A binder for this site on Pseudomonas fructose-bisphosphate aldolase has to cover a helical surface where leucines, alanines and a phenylalanine lie among histidines and other polar or charged side chains. The chemical problem is to bury the nonpolar groups without taking water from their polar neighbours and leaving them unpartnered.

The target sequence: MNTPTPHQRFIPLDTLTTQTPVLFVDSHAPLSDLHACVAERLHALHKLLTLLACCPMDNSEPGDLSTVANITRLLLQDANDIFDVVQQRGMNA

The starting design, a 63-residue minibinder: SQTPKEIEYLEGAGLGLINEIKKHKGDPELYSIAVESFKKLFNLIEPEEVRKKLKKKFKAAVN

In silico complex, binder last:
């Protein structure tokens, strides 16, 4: 049996702004902590979208809706990347 | 009225939430948050062609 390739502990988060990764997920963190980080980002997104339902964008500044969508994308990308680590841990456990 | 940039970002966010719905089918808490978030985002999107596309994909994801 050949020596298996070591699993990377710090998994880079996807980013569009740099050629090298800057933010990482600790794949050895407790699963409950990883899940909590996913939930925190999704809950934050849900709260943002709920707030927008109470404050219509028709009286806002130009680009406000684009800003909301961009924040949504950032939260979703992080939540997705962290959950992939949770799923990968479950497959390897 | 929404600009092309805003539409691009909103559609991307909608597709992202649909992906989260599919990923979280085994996790009722995260699934529920993703579904409700999609419904709220959907109400912000004005172009009918984008709404129709997302609604079709959403229906497929929840069924």
């Amino acid at each position: 049996m050949n020596t298996p390739t070591p699993h990377q502990r710090f998994i880079p988060l996807d980013t569009l702004t740099t050629q090298t990764p800057v933010l990482f997920v600790d794949s050895h963190a407790p699963l409950s902590d990883l899940h909590a980080c996913v939930a925190e980002r999704l809950h934050a997104l849900h709260k943002l979208l709920t707030l927008l339902a109470c404050c219509p964008m028709d009286n806002s500044e130009p680009g406000d809706l684009s800003t909301v969508a961009n924040i949504t994308r950032l939260l979703l990308q992080d939540a997705n990347d962290i959950f992939d680590v949770v799923q990968q841990r479950g497959m390897n456990a | 009225s929404q600009t092309p940039k805003e539409i691009e970002y909103l559609e991307g966010a909608g597709l992202g939430l649909i992906n989260e719905i599919k990923k979280h089918k085994g996790d009722p808490e995260l699934y529920s948050i993703a579904v409700e978030s999609f419904k709220k985002l959907f109400n912000l999107i004005e172009p009918e062609e984008v709404r129709k596309k997302l609604k079709k994909k959403f229906k497929a994801a929840v069924n």

The binder meets the target with two helices and the loop between them, and each design below changes the best design so far. All structures and binding outcomes here come from prediction, and none has been measured.

## Design 1: H24S/K40I

Binder His24, at the end of helix 1, rests against target Phe83, while binder Lys40 in helix 2 lies across target His46, Leu49 and Thr50. The binder bearing H24S/K40I is predicted to outperform the starting design, and both changes are carried forward.

Ser24 only grazes Phe83, Ile40 keeps Leu49 and Thr50, and the backbone of binder Lys23 gains a hydrogen bond to target Gln87. Isoleucine plausibly covers Leu49 without the cost of partly burying a charge, though this pair cannot show which change is responsible.

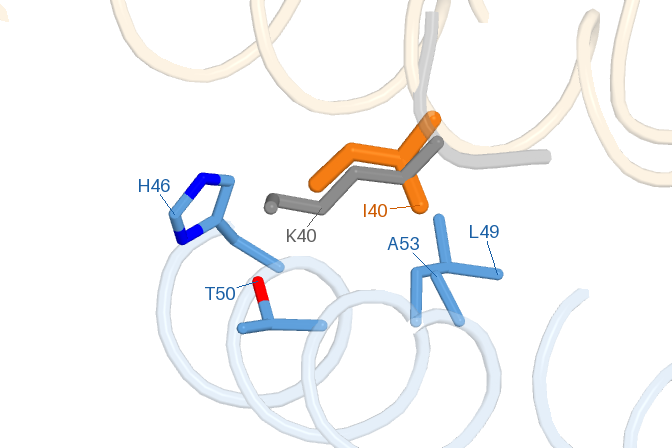
K40I beside target His46, Leu49, Thr50 and Ala53, with the old side chain gray, the new one orange and target residues blue. Only one of the repeated predictions is pictured each time, with dashes for its possible hydrogen bonds; only those that persist from model to model count as bonds in the text.

## Design 2: S37N

Binder Ser37 in helix 2 makes only glancing contact with target Leu42, His46 and Leu49. With S37N, the binder is predicted to bind far more loosely than the best design so far, so serine stays.

The variant cannot be placed reliably on the target, leaving no new contacts to read. One possibility is that the larger amide is crowded among leucines that cannot satisfy its hydrogen bonds.

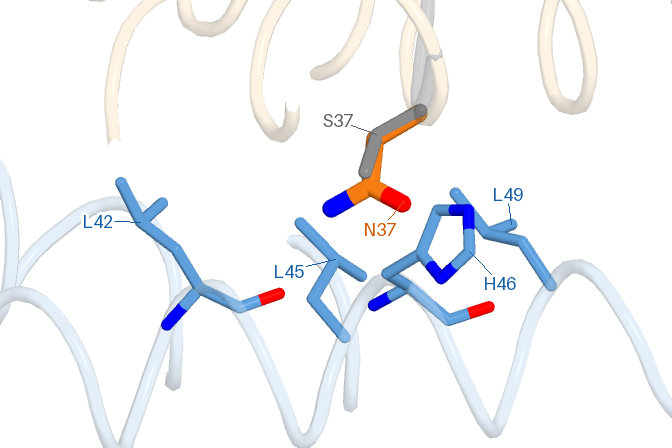
S37N overlaid on the earlier design's pose, with target Leu42, Leu45, His46 and Leu49.

## Design 3: A13I

Binder Ala13, midway along helix 1, touches target Thr72. With A13I installed, the design is expected to be a superior binder, and the change is kept.

Ile13 retains Thr72 and reaches target Ala69 and Arg73. Elsewhere, binder Ile40 picks up target His46, while binder Tyr9 and Leu10 lose target Asn70 and Ala69, respectively. The branched side chain probably fills space that a methyl group leaves empty, enough to outweigh those losses.

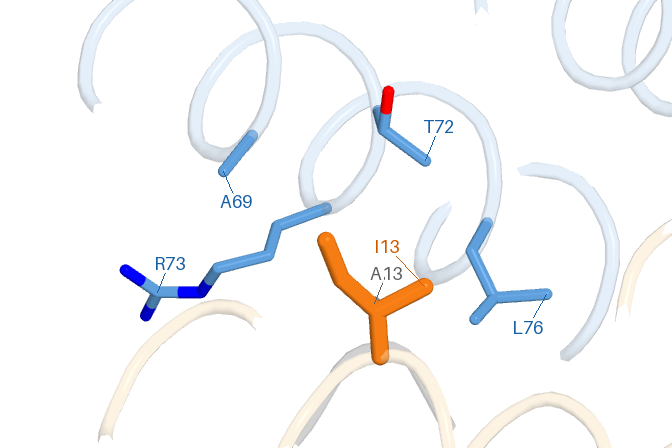
A13I with target Ala69, Thr72, Arg73 and Leu76.

## Design 4: E6W

Binder Glu6, near the start of helix 1, lies against target Leu65. E6W is predicted to be strongly unfavorable for binding and is dropped.

No dependable bound arrangement emerges for this variant. The indole ring may be too bulky here, or the carboxylate may matter, but there are no contacts to confirm either idea.

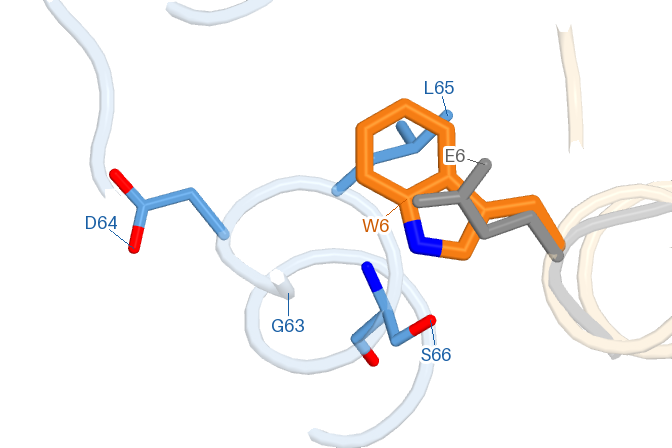
E6W overlaid on the earlier design's pose, with target Gly63, Asp64, Leu65 and Ser66.

## Design 5: L17F/S24A

In binder helix 1, Leu17 contacts target Leu76 and Ser24 skims target Phe83. Should L17F/S24A be adopted, the target is expected to be held more weakly than by the best design so far. Neither change is kept.

Phe17 adds target Leu45 and Leu49 to Leu76, but binder Leu41 loses its own contact with Leu49. Ala24 remains as marginal as serine. The ring may be displacing a neighbour from a surface already covered, although a cost from S24A cannot be excluded.

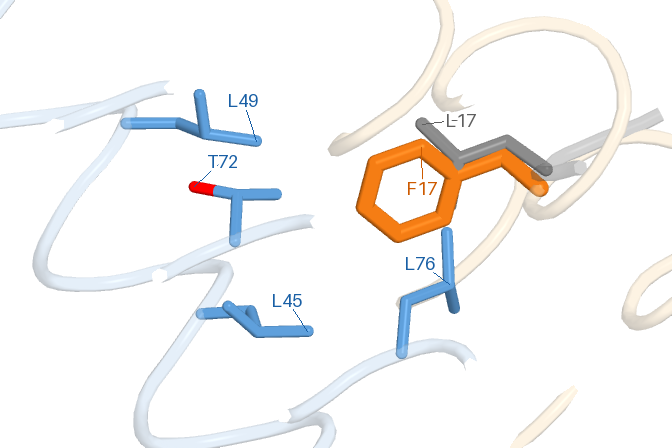
L17F with target Leu45, Leu49, Thr72 and Leu76.

## Design 6: K23L

Binder Lys23, late in helix 1, leans on target Phe83, forms a salt bridge with target Asp84 and hydrogen-bonds through its backbone to target Gln87. Computationally, the binder carrying K23L binds much less favorably than the best design so far, and lysine is retained.

Leu23 finds no lasting partner, and the binder shifts position. Its Tyr9, Ile13 and Leu17 lose target Ala69, Thr72 and Leu76, respectively. This suggests that the charge pair, which leucine cannot make, helps hold all of helix 1 in register.

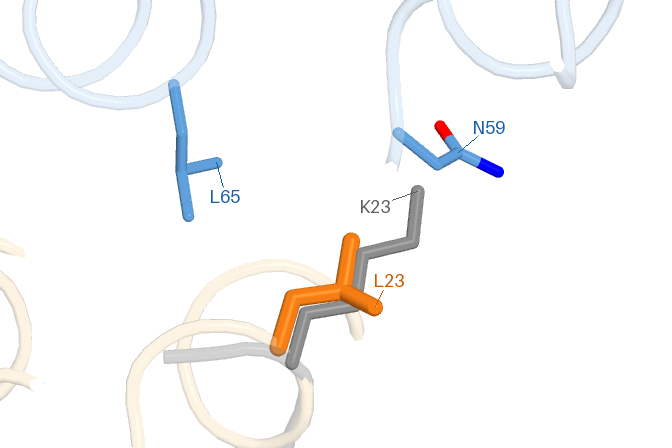
K23L with the earlier binder overlaid on the new pose, showing target Asn59 and Leu65.

## Design 7: E6L

Here leucine replaces binder Glu6, the helix 1 residue that touches target Leu65. The binder bearing E6L underperforms the best design so far by a wide predicted margin, so Glu6 stays.

Leu6 still meets Leu65, but binder Leu10 no longer does, and binder Lys23 gains side-by-side contact with target Gln87. These small differences do not explain so large a drop. Since tryptophan also fares badly, glutamate's charge or polarity may be what counts.

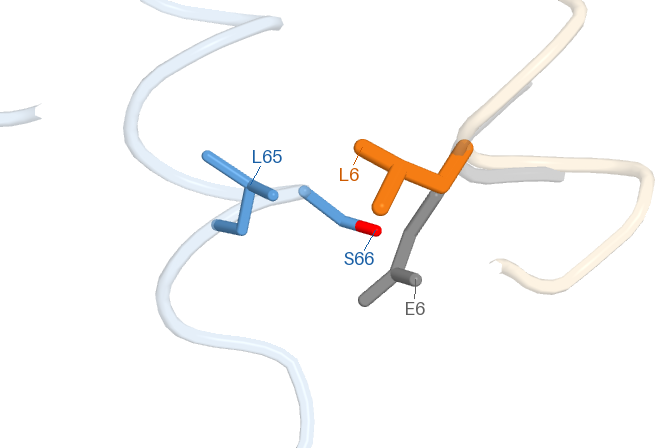
E6L with target Leu65 and Ser66.

## Design 8: I40N

Binder Ile40 in helix 2 now covers target His46, Leu49 and Thr50. For I40N, the prediction is looser binding, and isoleucine is kept.

Asn40 touches target Leu49 and Ala53 and hydrogen-bonds to Thr50, but leaves His46. The new bond apparently does not repay the cost of stripping water from an amide beside a leucine. This single change supports a nonpolar side chain at position 40.

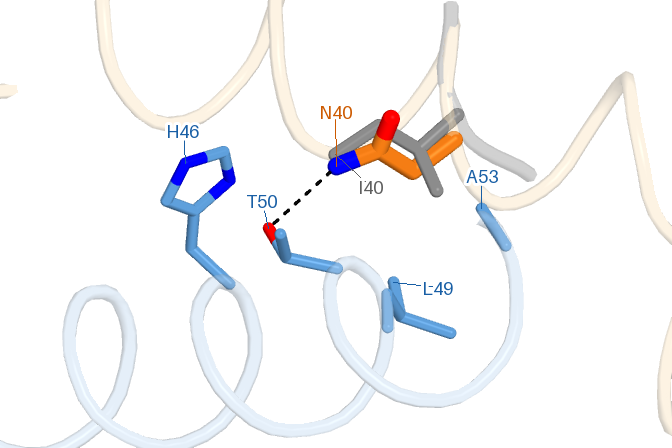
I40N with target His46, Leu49, Thr50 and Ala53.

## Design 9: L10K/E36K

Binder Leu10 in helix 1 contacts target Leu65, and binder Glu36 in helix 2 just reaches target His46. With L10K/E36K installed, the design is modelled as a far inferior binder, and both changes are discarded.

Lys10 has no consistent target contact, Lys36 stays at the fringe of His46, and binder Ile40 loses that histidine. Giving up a leucine pairing is a plausible cause, but so is the charge reversal at position 36, and the two cannot be separated.

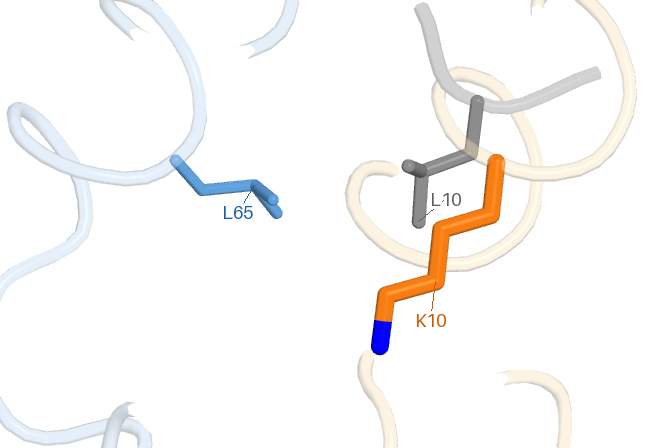
L10K with target Leu65.

## Design 10: E20F

Binder Glu20 in helix 1 sits against target Leu42. E20F is predicted to be favorable for binding and joins the best design so far.

Phe20 nestles among target Val38, Leu42, Ala79, Asn80 and Phe83, and binder Ser24 now makes fuller contact with Phe83. This largely nonpolar patch spans two helical stretches of the target, and it likely suits an aromatic ring better than a carboxylate that needs water.

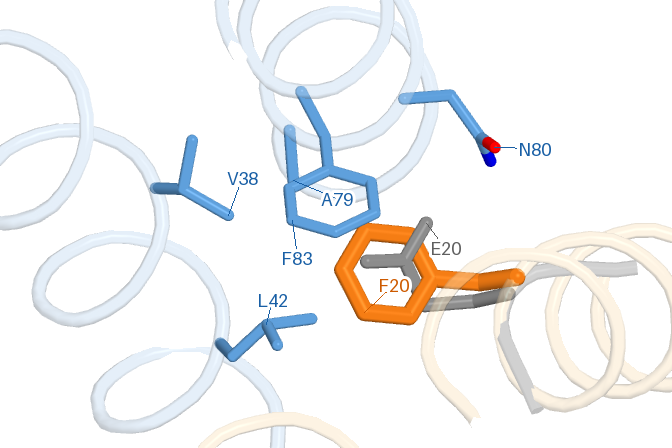
E20F with target Val38, Leu42, Ala79, Asn80 and Phe83.

## Design 11: L44F

Binder Leu44, toward the end of helix 2, touches target Leu52 and Ala53. Should L44F be adopted, the target is expected to be held about as tightly as before, so leucine remains.

Phe44 keeps only Leu52, while target His46 trades binder Ile40 for binder Ile33. The ring seems to find nothing extra to bury at this edge of the interface.

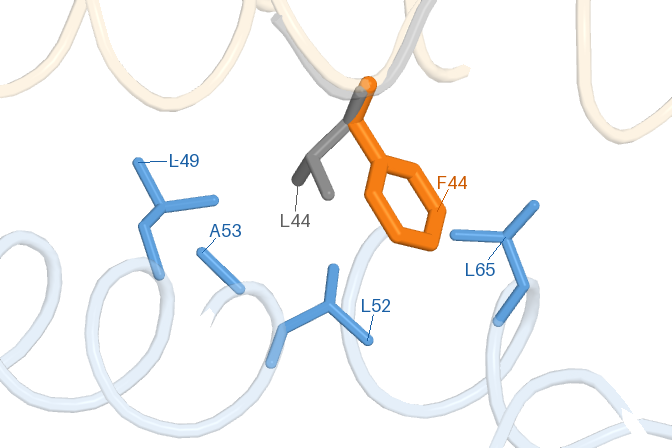
L44F with target Leu49, Leu52, Ala53 and Leu65.

## Design 12: F20Y/S37L

Binder Phe20 contacts target Val38, Leu42, Ala79, Asn80 and Phe83, while binder Ser37 lightly brushes target Leu42, Leu45, His46 and Leu49. Computationally, the binder carrying F20Y/S37L binds less favorably than the best design so far, and neither change goes forward.

Tyr20 loses Val38 and Ala79. Leu37 presses against Leu42, Leu45 and His46, binder Leu41 comes away from Leu49, and binder Asp27 gains Phe83. The tyrosine hydroxyl may fit the nonpolar patch poorly, or extra bulk at position 37 may disturb helix 2, which would agree with S37N.

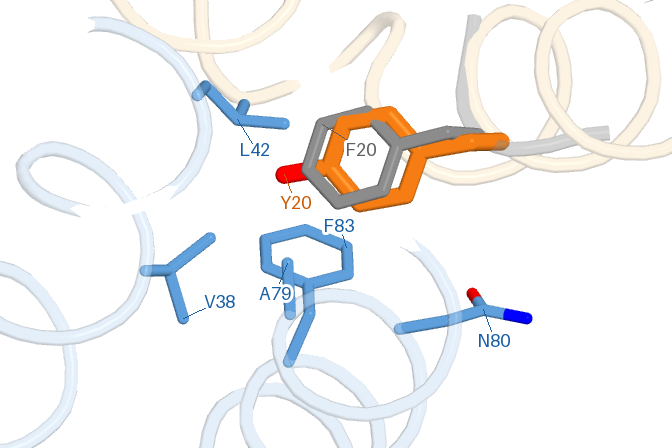
F20Y with target Val38, Leu42, Ala79, Asn80 and Phe83.

## Design 13: D27S

Asp27, in the binder's connecting loop, touches and hydrogen-bonds to target His35. The binder bearing D27S is predicted to perform like the best design so far, which keeps aspartate.

Ser27 gives up His35 and contacts target Phe83 instead. Either the loop's hydrogen bond contributes little, or the new contact offsets its loss.

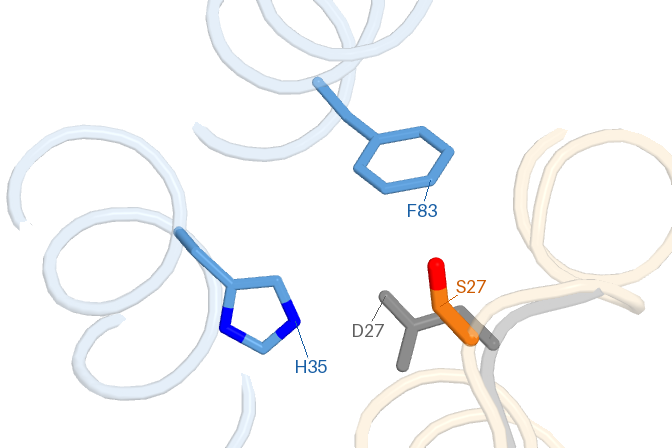
D27S with target His35 and Phe83.

## Design 14: N19Y

Binder Asn19 in helix 1 has only faint contact with target Asn80. With N19Y, predicted binding is about the same, and the change is not taken up.

Tyr19 lies against target Asn80 and Asp84 and hydrogen-bonds to the latter. New hydrogen bonds also link the binder's Gly16 backbone to Asn80 and its Glu36 to target His46. However, binder Lys23 loses a hydrogen bond to Asn80, and binder Phe20 and Ile40 lose target Ala79 and His46, respectively. The gains and losses appear to cancel.

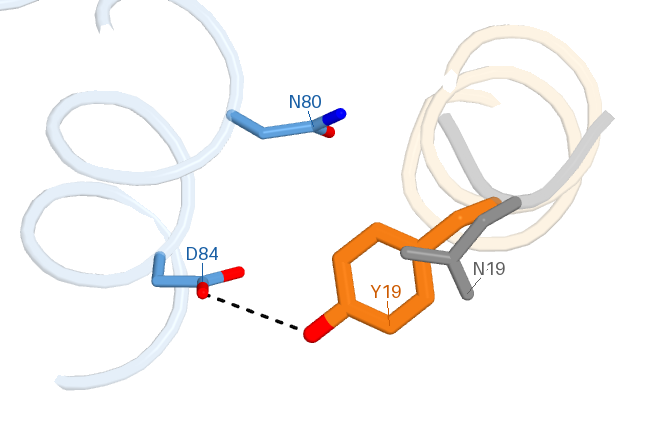
N19Y with target Asn80 and Asp84.

## Design 15: L44N

A polar amide replaces binder Leu44 and its helix 2 contacts with target Leu52 and Ala53. With L44N installed, the design is expected to be a roughly equivalent binder, and Leu44 stays.

Asn44 contacts Leu52 alone, as phenylalanine does. That such different side chains are tolerated suggests this position contributes little.

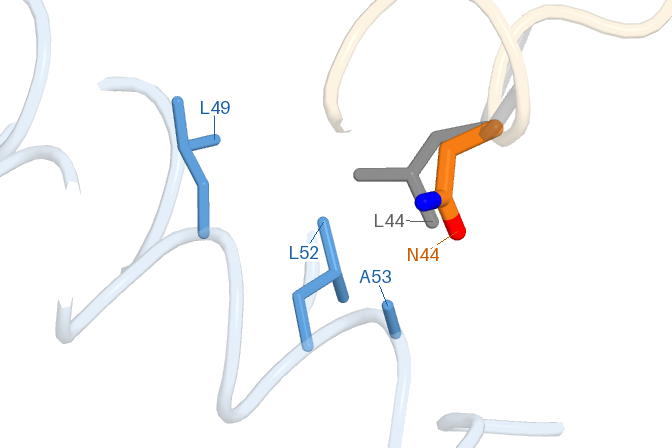
L44N with target Leu49, Leu52 and Ala53.

## Design 16: Y9Q

Binder Tyr9 in helix 1 rests on target Ser66 and Ala69. Y9Q is computed to be favorable for binding and is carried forward.

Gln9 preserves both contacts and adds hydrogen bonds to the side chain and backbone of Ser66. Its flexible amide can probably pair with these polar groups in a way that the rigid tyrosine ring cannot.

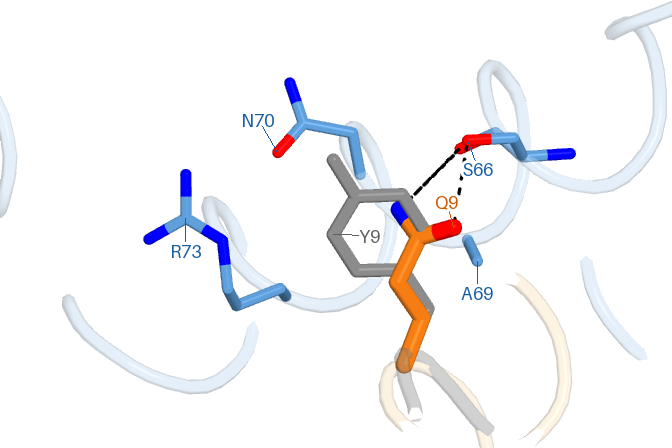
Y9Q with target Ser66, Ala69, Asn70 and Arg73.

## Design 17: E8A

Binder Glu8 in helix 1 has no persistent contact with the target. Should E8A be adopted, the predicted hold on the target is about equal, so glutamate remains.

Ala8 does not engage the target either, as expected for a position outside the interface.

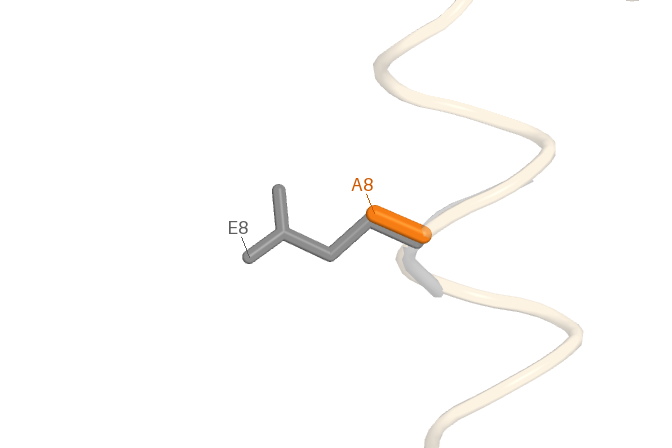
E8A, with no target residue near enough to be drawn.

## What this target wants

The best design overall carries Y9Q/A13I/E20F/H24S/K40I. It is predicted to bind far better than the starting design, and its interface is modelled with confidence.

Its sequence: SQTPKEIEQLEGIGLGLINFIKKSKGDPELYSIAVESFKILFNLIEPEEVRKKLKKKFKAAVN

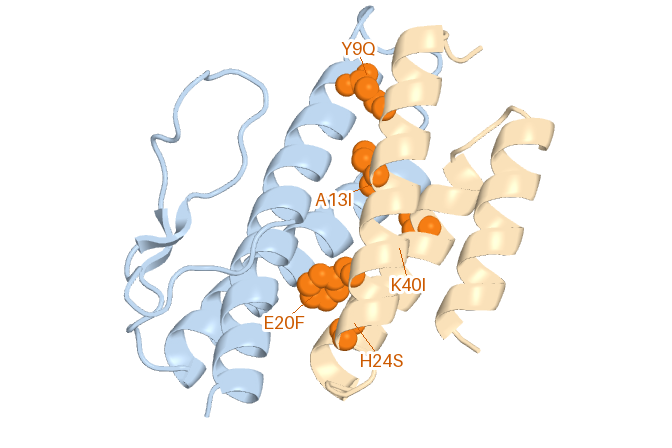
The whole final complex, with the target pale blue, the binder pale orange and side chains that differ from the start as orange spheres.

The predictions favor a nonpolar centre on the binder: phenylalanine at 20 between target Leu42 and Phe83, isoleucine at 13 against target Ala69, Thr72 and Arg73, and isoleucine at 40 over target Leu49. Binder Leu17, Leu30, Ile33 and Leu41 complete this surface, although the last three are never varied.

Toward the ends of binder helix 1, the predictions favor polar side chains: glutamine at 9 to hydrogen-bond with target Ser66, lysine at 23 to pair with target Asp84, and glutamate at 6, for reasons the contacts leave unclear. Binder positions 8, 19, 27 and 44 tolerate the changes tried, while the effect of Ser24 is never isolated.

They disfavor tryptophan or leucine at binder position 6, leucine at 23, and asparagine at 37 or 40. Phenylalanine at 17, tyrosine at 20, leucine at 37 and lysine at 10 or 36 are also suspect, but only on the evidence of paired changes. Added bulk and new hydrogen bonds do not reliably improve predicted binding here, so each should be weighed against the contacts that neighbouring residues lose.